CsgC is a small curli assembly protein of the Enterobacteriaceae, known for keeping the curli subunit CsgA from forming amyloid prematurely. The site addressed here lay mostly on its β-strands, a largely polar surface with a few hydrophobic side chains, and the binder was an antibody Fv. All structures and binding effects described here were predicted by computation, and none was measured in the laboratory.

Target sequence: MYTMVLLAALSNQIVFDAQQQGSVWTVVPQVLLAQDCECQIQVEAVRKGSSGNSNTRQRSQAHIKGNAPFQVSRLAINVEPGDDLIIKVSVSDGKTVNLTQQWSPPGTL

Starting heavy and light chains: VH: QVQLQQSGAELVRPGTSVKISCKASGYTVTNLFTGWVKQRPGHGLEWIGDIFFGLDFANYNEKFKGKATLTADTSSSTAYMQLSSLTSEDSAVYFCATDDFFQDYWGQGTTLTVSS VL: DIQMTQSSSSFSVSLGDRTTITCKASEDINANFAWFQQKPGNAPRLLISGPGYLHTGVPSRFSGSGSGKDYTLSITSLQTEDVATYYCQQTRQYPWTFGGGTKLEIK

Backbone model:
Amino acid sequence: MYTMVLLAALSNQIVFDAQQQGSVWTVVPQVLLAQDCECQIQVEAVRKGSSGNSNTRQRSQAHIKGNAPFQVSRLAINVEPGDDLIIKVSVSDGKTVNLTQQWSPPGTL
Amino acid sequence: QVQLQQSGAELVRPGTSVKISCKASGYTVTNLFTGWVKQRPGHGLEWIGDIFFGLDFANYNEKFKGKATLTADTSSSTAYMQLSSLTSEDSAVYFCATDDFFQDYWGQGTTLTVSS
Amino acid sequence: DIQMTQSSSSFSVSLGDRTTITCKASEDINANFAWFQQKPGNAPRLLISGPGYLHTGVPSRFSGSGSGKDYTLSITSLQTEDVATYYCQQTRQYPWTFGGGTKLEIK
């Protein structure tokens, strides 16, 4: 009981707040860390679709406060039926923080 | 143990084609980029392009479009680069490398010599 | 394309000394940047990403800094195993581009 509450409070994680309106997905990756971090963040968005392919990869440095959600970015991406989309977020300080998580629209991949 | 194992050295004639392989082991290649880099003797590094396993999606340096063709086979964890219409300027060492944020793995290099 | 310029092609430095290698981008790359080390006969090895993220297994005598267009690699207390060529790379915009390299030699 006490240990479970403490572990949940200390969990490092990346979560995706994703909403769809029509063919557009709005995706907000959020980072929750147990401690303050001078972290590197990489956001990759890879889309393969009938109207073309796109790829973005951006790396940045951020001050992430512990125990508060950190909003990495806000992505608005048009996804047609048959398109593939992968959003991958990586966070690291080169020591104890090493996280990666990916997201795809439901029913793909 | 993570490893990128490239195919062996090639000695070929001008005008031919060559296909270099890069087999990954010790990690999952799916939804990762694998990049290709050219290094001529005594020169720096040139990025040729990369390929995304899983979607078979490649990006090319414009300088190498028409010269290089990148493919990947996820089931064998192997990336391939084909170089066509070879000339002496294609003589170089070619590396494959992961483009992974946390990990930096490079193949051992493949020496290509194009001679008449 | 974003051009990466390393102003010096080579340095001669004494063991134990501090040295600094610089790299300049032709436009703001917002820390989408890396330093690589390459020894003769080997593949390159990632040392630093962003302005100063030191990768696993890289000795703490290596450090990086910079922002915008200007980036530096510092090596303190130089060791014999640090003899190598050092390349910078931008990952802001395709195609990725490398600097011309800086060869570090021991006096």
């Amino acid at each position: 009981m006490y240990t479970m509450v403490l572990l949940a409070a200390l969990s490092n994680q990346i979560v995706f707040d994703a909403q769809q309106q029509g063919s557009v997905w709005t995706v907000v990756p959020q980072v929750l860390l147990a401690q303050d971090c001078e972290c590197q963040i990489q956001v990759e968005a890879v889309r393969k679709g009938s109207s073309g392919n796109s790829n973005t990869r951006q790396r940045s440095q951020a001050h992430i406060k512990g125990n508060a959600p950190f909003q990495v970015s806000r992505l608005a991406i048009n996804v047609e039926p048959g398109d593939d989309l992968i959003i991958k977020v990586s966070v690291s300080d080169g020591k104890t923080v090493n996280l990666t998580q990916q997201w795809s629209p439901p029913g793909t991949l | 143990q993570v490893q990128l194992q490239q195919s062996g050295a090639e000695l070929v004639r001008p005008g031919t084609s060559v296909k270099i392989s890069c087999k990954a082991s010790g990690y999952t290649v799916t939804n990762l980029f694998t990049g290709w880099v050219k290094q001529r003797p005594g020169h720096g590094l040139e990025w040729i392009g990369d390929i995304f396993f899983g979607l078979d999606f490649a990006n090319y340096n414009e300088k190498f479009k028409g010269k290089a063709t990148l493919t990947a086979d996820t089931s064998s964890s192997t990336a391939y680069m084909q170089l066509s219409s070879l000339t002496s300027e294609d003589s170089a060492v070619y590396f494959c490398a992961t483009d992974d944020f946390f990990q930096d793995y490079w193949g051992q290099g493949t020496t290509l010599t194009v001679s008449s | 394309d974003i051009q990466m310029t390393q102003s010096s092609s080579s340095f001669s430095v004494s063991l134990g000394d501090r040295t600094t290698i610089t790299c300049k981008a032709s436009e703001d790359i917002n820390a989408n940047f890396a330093w690589f080390q390459q020894k003769p006969g080997n593949a390159p090895r990632l040392l630093i990403s962003g302005p100063g993220y030191l990768h696993t297994g890289v000795p703490s005598r290596f450090s990086g800094s910079g922002s915008g267009k200007d980036y530096t690699l510092s090596i303190t207390s130089l060791q014999t195993e640090d003899v190598a060529t050092y390349y910078c790379q931008q990952t802001r915009q395709y195609p990725w581009t490398f600097g011309g390299g800086t060869k570090l030699e021991i006096k």

Numbering runs sequentially along each chain and follows no antibody scheme. Binder residues are marked heavy or light, and unmarked residues belong to the target.

In the starting model, heavy CDR-H1 and CDR-H2 covered the area around Val46, Lys48 and Ile86. In CDR-H3, heavy Asp99 formed a salt bridge with Arg57, while heavy Phe101 and Phe102 lay over Ser90 and Ser92. The light chain reached Gln40, Asn55, Arg57, Arg59 and Gln61. This design was the first incumbent, and each candidate was built on the incumbent of the time and compared with it.

When heavy F57V was put into the binder, predicted affinity for the target rose. In CDR-H2, heavy Phe57 had spread across Val46, Asn53, Ser54 and Asn55. The valine kept Val46 and Asn53, let go of Ser54 and Asn55, and touched Lys48. Nearby, heavy Leu55 came to rest against Val46, and heavy Asn31 gave up its contact with Ile86 while gaining a hydrogen bond to Gln102. A compact branched side chain may have let the loop settle around hydrophobic Val46, where the ring had lain largely over polar residues. This candidate became the incumbent.

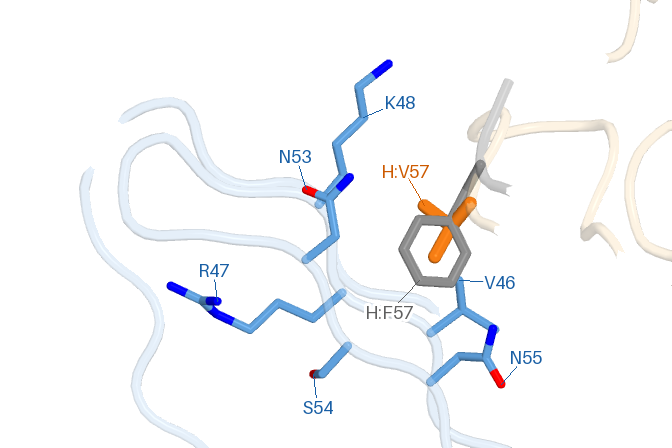
Heavy F57V beside Val46, Lys48 and Asn53 to Asn55, with the old side chain in gray, the new one in orange and target residues in blue. Here and below, any dashes link polar atoms that lie close in one sampled model; the text counts only contacts that most of the models share.

The binder with heavy L32N was predicted to outbind the incumbent. Heavy Leu32, in CDR-H1, had only grazed Lys88, whereas the asparagine formed a hydrogen bond with it. An amide oxygen can accept a hydrogen bond from a lysine's charged amino group and a leucine side chain cannot, which plausibly accounted for the gain. The substitution was carried forward.

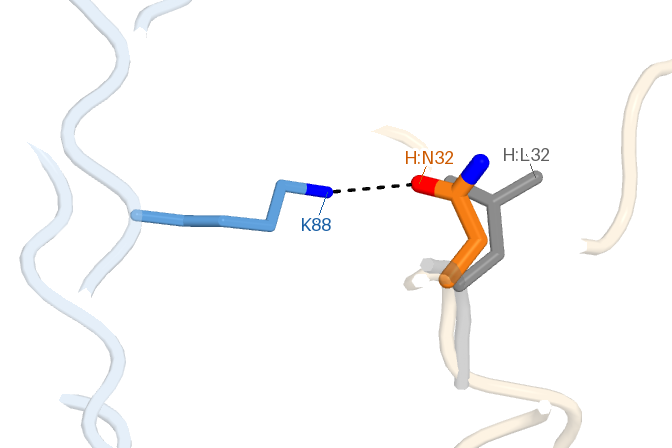
Heavy L32N next to Lys88.

With light W96Y, the computed affinity stayed where it was. Light Trp96, in CDR-L3, had rested against Arg57, and the smaller tyrosine scarcely reached it. Aromatic rings are good partners for arginine, but close contact from this one seemed to be dispensable. The incumbent kept its tryptophan.

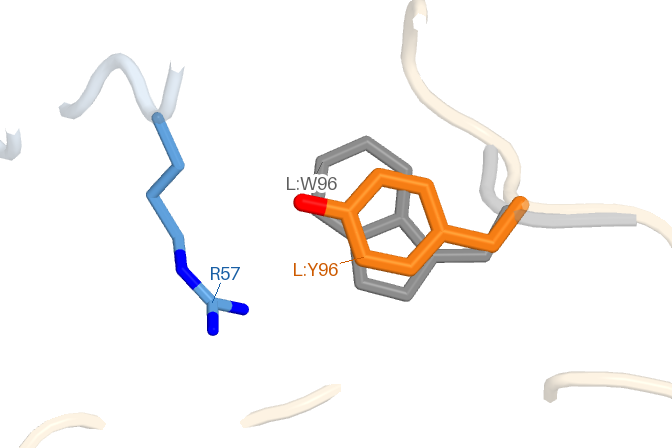
Light W96Y next to Arg57.

Heavy F33K/D99Y with light P51D probably left the binder holding the target far less tightly, according to the prediction. Heavy Phe33 had covered Glu44, Val46, Asn55 and Arg57, heavy Asp99 had formed salt bridges with Arg57 and Arg59, and light Pro51 in CDR-L2 had brushed Gln61. The candidate could not be placed reliably on the target, so there were no new contacts to read. Removing a carboxylate and adding a lysine beside the arginines may have turned attraction into repulsion, though losing the proline could also have disturbed its loop. No single substitution could be blamed, and all three were dropped.

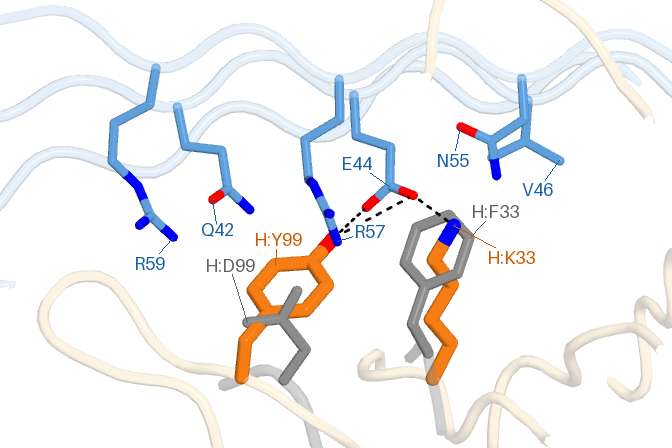
Heavy F33K/D99Y with Glu44, Val46, Asn55, Arg57 and Arg59.

Light Y53F was best thought of as neutral for predicted binding. Light Tyr53, in CDR-L2, had lain against Gln40 and Asp93 and made a hydrogen bond to the backbone of Glu38. Phenylalanine lost that bond along with the hydroxyl, but kept the packing and extended it to Gly94. The hydroxyl apparently added little, perhaps because water could serve the backbone equally well. The tyrosine stayed.

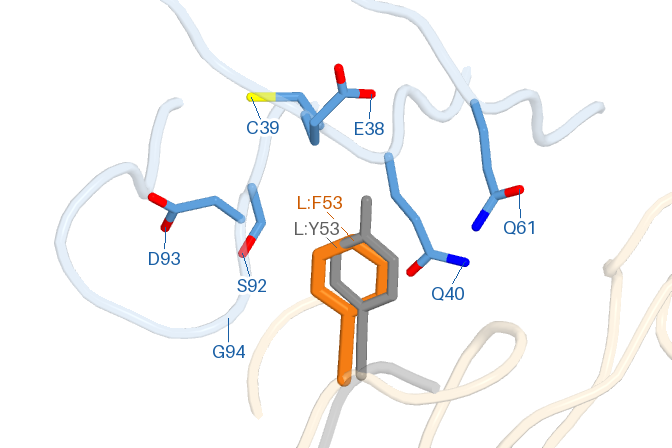
Light Y53F among Glu38, Gln40, Asp93 and Gly94.

The heavy F101L variant was expected to bind on par with the incumbent. Heavy Phe101 had bridged neighboring strands, touching Gln40, Ile41, Gln42, Arg59, Ser90, Val91 and Ser92. Leucine reached all of these except Ile41, which suggested that the spot needed nonpolar bulk more than an aromatic ring. The substitution was not adopted.

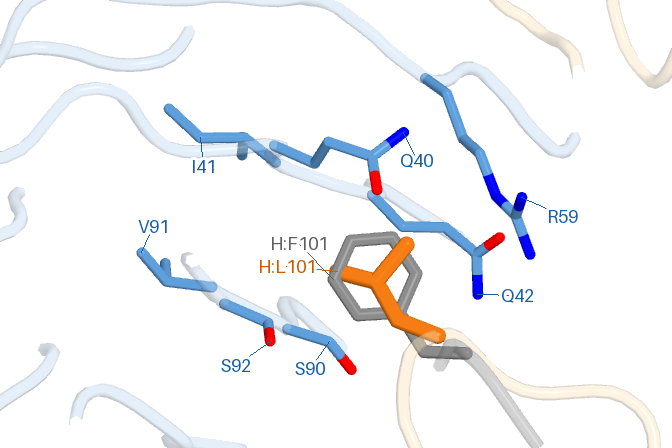
Heavy F101L against Gln40 to Gln42, Arg59 and Ser90 to Ser92.

When light Q93K was introduced, modelled affinity held. Neither the glutamine nor the lysine at this CDR-L3 position made lasting contact with the target, so the added charge presumably sat too far away to matter. The incumbent was unchanged.

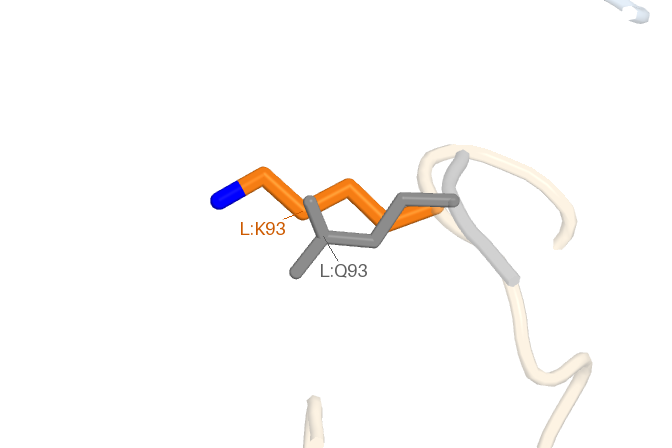
Light Q93K, with no target residue near enough to be drawn.

The binder with heavy F52W and light S49N/Y53M matched the incumbent in predicted binding. In CDR-H2, heavy Trp52 kept the phenylalanine's contacts with Val46 and Ile86 and also reached Lys88. In the framework, light Ser49 had made a hydrogen bond to Gln40, and the asparagine bonded to Arg59 instead. Light Met53 lost the bond to the Glu38 backbone but covered Gln40, Asp93 and Gly94, much as phenylalanine had. Each change may have been neutral, or gains and losses may have cancelled. None was retained.

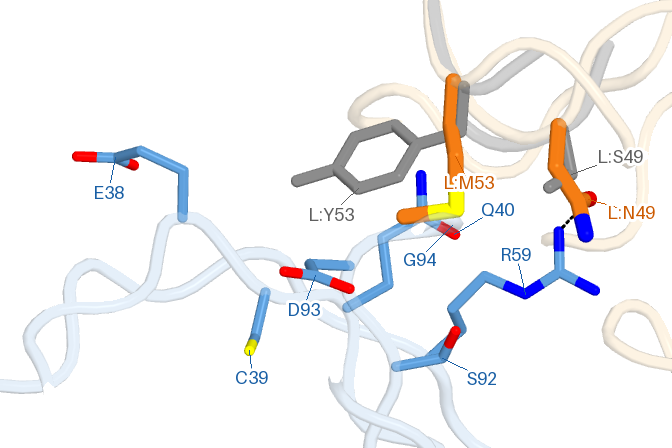
Light S49N/Y53M near Glu38, Gln40, Arg59, Asp93 and Gly94.

With heavy D99E and light N32A/T91L, predicted affinity rose. Heavy Asp99 had paired with both Arg57 and Arg59, while the longer glutamate kept the salt bridge to Arg57 alone and added a hydrogen bond to it involving the backbone. In CDR-L1, light Asn32 had packed against Arg59 and bonded to its backbone, and the alanine kept only the packing. Light Leu91, in CDR-L3, just skimmed Arg59, as the threonine had.

Fresh hydrogen bonds appeared alongside, one joining the backbones of light Asn30 and Gln61, another a backbone bond between light Ala31 and Gln40. The smaller side chain at light 32 may have let CDR-L1 draw closer, or the glutamate may have met Arg57 at a better angle. Because the substitutions arrived together, the credit could not be divided, and all three entered the incumbent.

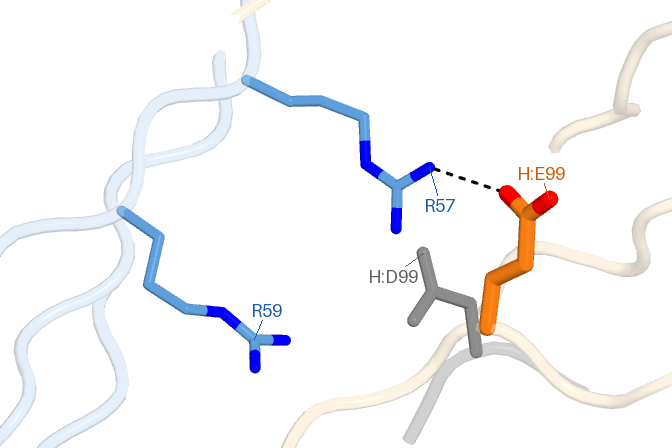
Heavy D99E beside Arg57 and Arg59.

Heavy F101L, tried on this new background, probably left binding just as tight, as computed. The leucine gave up Gln42 but still covered Gln40, Arg59 and Ser90 to Ser92. Elsewhere, light Ala31 met Gln61 and light Tyr53 slipped off Gly94. As before, an aliphatic side chain seemed able to stand in for the ring, and the phenylalanine was kept.

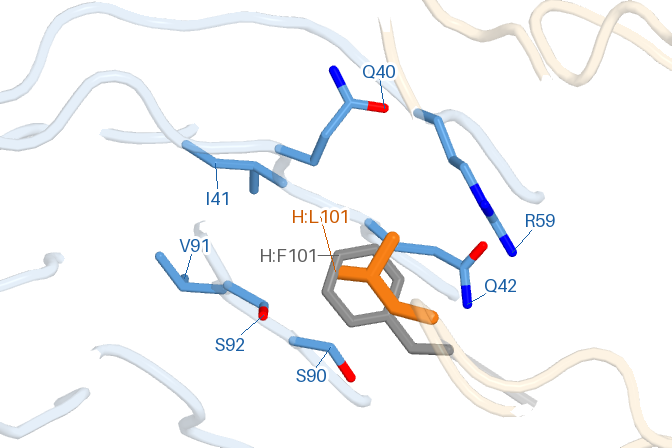
Heavy F101L with Gln40, Gln42, Arg59 and Ser90 to Ser92.

Light Y53F, also revisited, counted as a neutral substitution for modelled binding. By now light Tyr53 made hydrogen bonds to Gln61 as well as the Glu38 backbone. Phenylalanine forfeited these and preserved the packing on Gln40, Asp93 and Gly94, strengthening the inference that the polar tip contributed little. The incumbent stood.

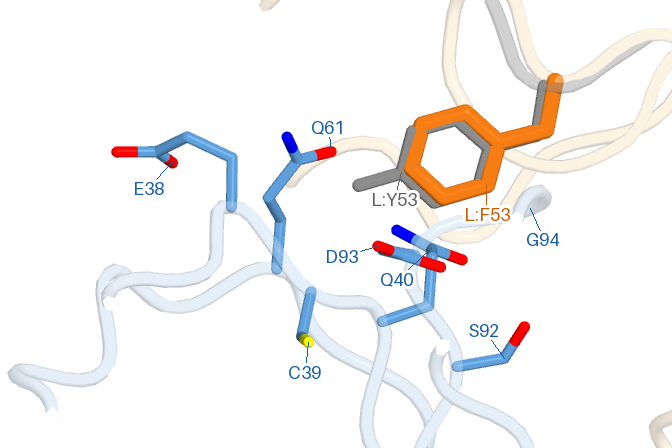
Light Y53F with Glu38, Gln40, Gln61, Asp93 and Gly94.

The light N30D variant was predicted to bind about as well as the incumbent. Light Asn30 had been joined to Gln61 backbone to backbone, and the aspartate lay against Ser60 instead. Its charge found no salt-bridge partner, and the exchange of contacts appeared to be an even one. It was set aside.

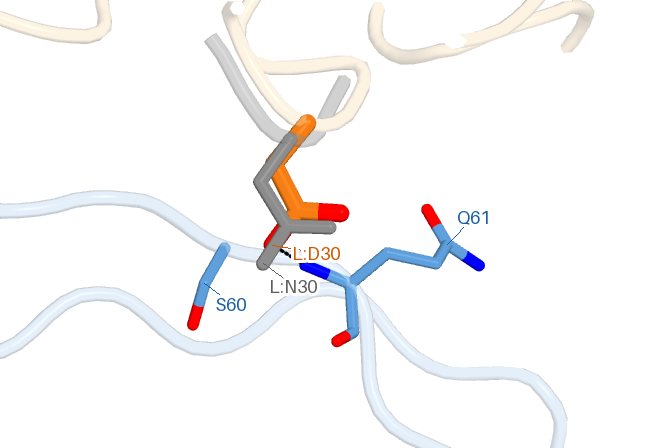
Light N30D beside Ser60 and Gln61.

When light A31K went into the binder, computed affinity held. The lysine preserved the alanine's backbone hydrogen bond with Gln40 and added packing against Gln61, but light Asn30 and light Tyr53 both lost their hydrogen bonds to Gln61. One way of engaging that glutamine seemed simply to have replaced another, and the alanine remained.

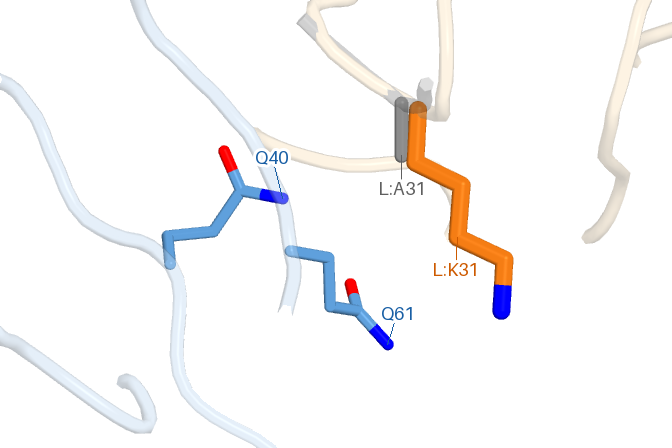
Light A31K near Gln40 and Gln61.

The binder with light R92Q was expected to match the incumbent. Light Arg92, in CDR-L3, had made only glancing contact with Arg57 and Arg59, and the glutamine did likewise while also brushing Gln58. The backbone bonds from light Asn30 to Gln61 and from light Ala31 to Gln40 disappeared. Any relief from removing a positive charge near the arginines was evidently small or offset by those losses. The substitution was not kept.

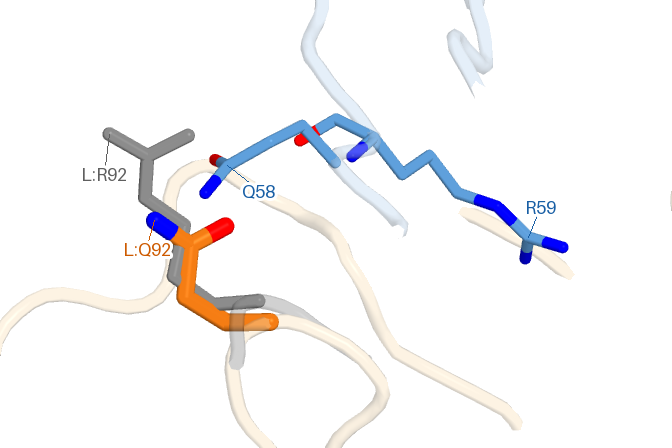
Light R92Q near Gln58 and Arg59.

With heavy F33L/F102L and light Y94I, predicted affinity stayed level. Heavy Leu33 kept Glu44 and Arg57 but no longer reached Val46 or Asn55, and heavy Leu102 hardly met Ser92, where the phenylalanine had rested. Light Tyr94, in CDR-L3, had both packed against Arg57 and hydrogen-bonded to it, whereas the isoleucine only grazed Asn55. The backbone bonds of light Asn30 and light Ala31 were lost again.

In return, heavy Phe52 reached Glu44, heavy Val57 reached Ser54, and heavy Asn59 moved its hydrogen bond to the backbone of Asn55. This resettling of CDR-H2 may have compensated, but the contacts did not fully explain why shedding three rings cost so little. The incumbent was retained.

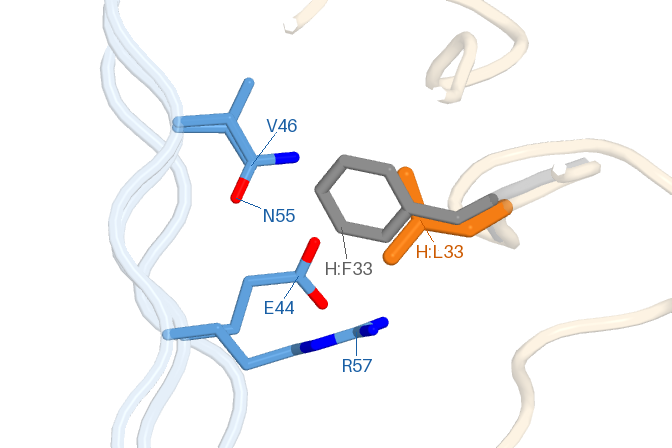
Heavy F33L with Glu44, Val46, Asn55 and Arg57.

Heavy F101M probably left the binder gripping the target just as tightly, by the prediction. Methionine kept Gln40, Ser90 and Ser92 and picked up Ile41, while losing the phenylalanine's contacts with Gln42, Arg59 and Val91. Together with the leucine results, this suggested that several sizable nonpolar shapes could fill the spot. The phenylalanine stayed.

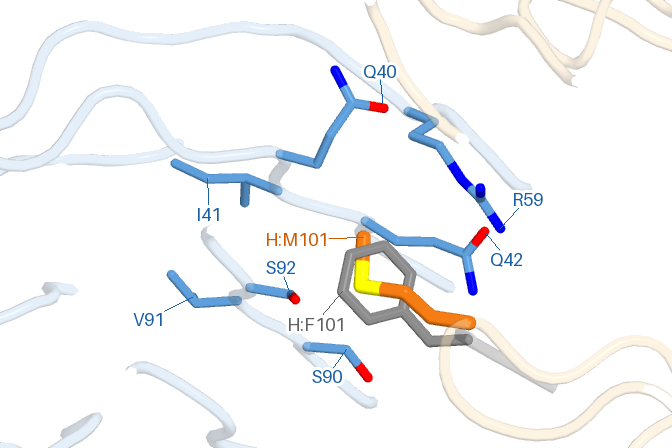
Heavy F101M among Gln40 to Gln42, Arg59 and Ser90 to Ser92.

The best design overall carried heavy L32N/F57V/D99E and light N32A/T91L. It was predicted to bind far better than the starting design, and its interface was modelled with confidence.

Final heavy and light chains: VH: QVQLQQSGAELVRPGTSVKISCKASGYTVTNNFTGWVKQRPGHGLEWIGDIFFGLDVANYNEKFKGKATLTADTSSSTAYMQLSSLTSEDSAVYFCATEDFFQDYWGQGTTLTVSS VL: DIQMTQSSSSFSVSLGDRTTITCKASEDINAAFAWFQQKPGNAPRLLISGPGYLHTGVPSRFSGSGSGKDYTLSITSLQTEDVATYYCQQLRQYPWTFGGGTKLEIK

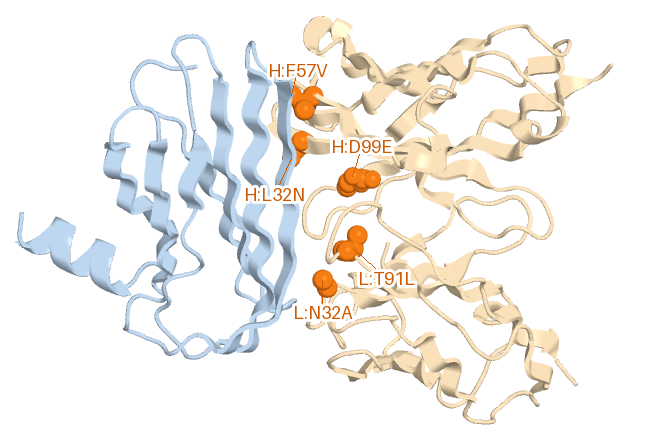
The final complex, with the target in pale blue, the binder in pale orange and side chains that differ from the start as orange spheres.

Taken together, the predictions favored a binder that met Arg57 with acidic side chains and Val46 with hydrophobic ones. In the final model, heavy Glu99 and heavy Asp50 formed salt bridges with Arg57, while heavy Phe33, light Tyr94 and light Trp96 packed around it. Heavy Phe52 and heavy Leu55 covered Val46 and Ile86. Beside them, compact valine was preferred to phenylalanine at heavy 57, and at heavy 32 an asparagine able to bond to Lys88 was preferred to leucine.

Around Gln40, the predictions favored nonpolar coverage with some freedom of shape. Phenylalanine, leucine and methionine all served at heavy 101, and light 53 did not need its hydroxyl. Alanine at light 32 and leucine at light 91 were supported only as a set with heavy Glu99. Changing the charge at light 30, 31, 92 or 93 brought no predicted gain. The combination to avoid was heavy F33K/D99Y with light P51D, and the cautious reading was to keep heavy 33 hydrophobic, heavy 99 acidic and light 51 a proline until each has been tested alone.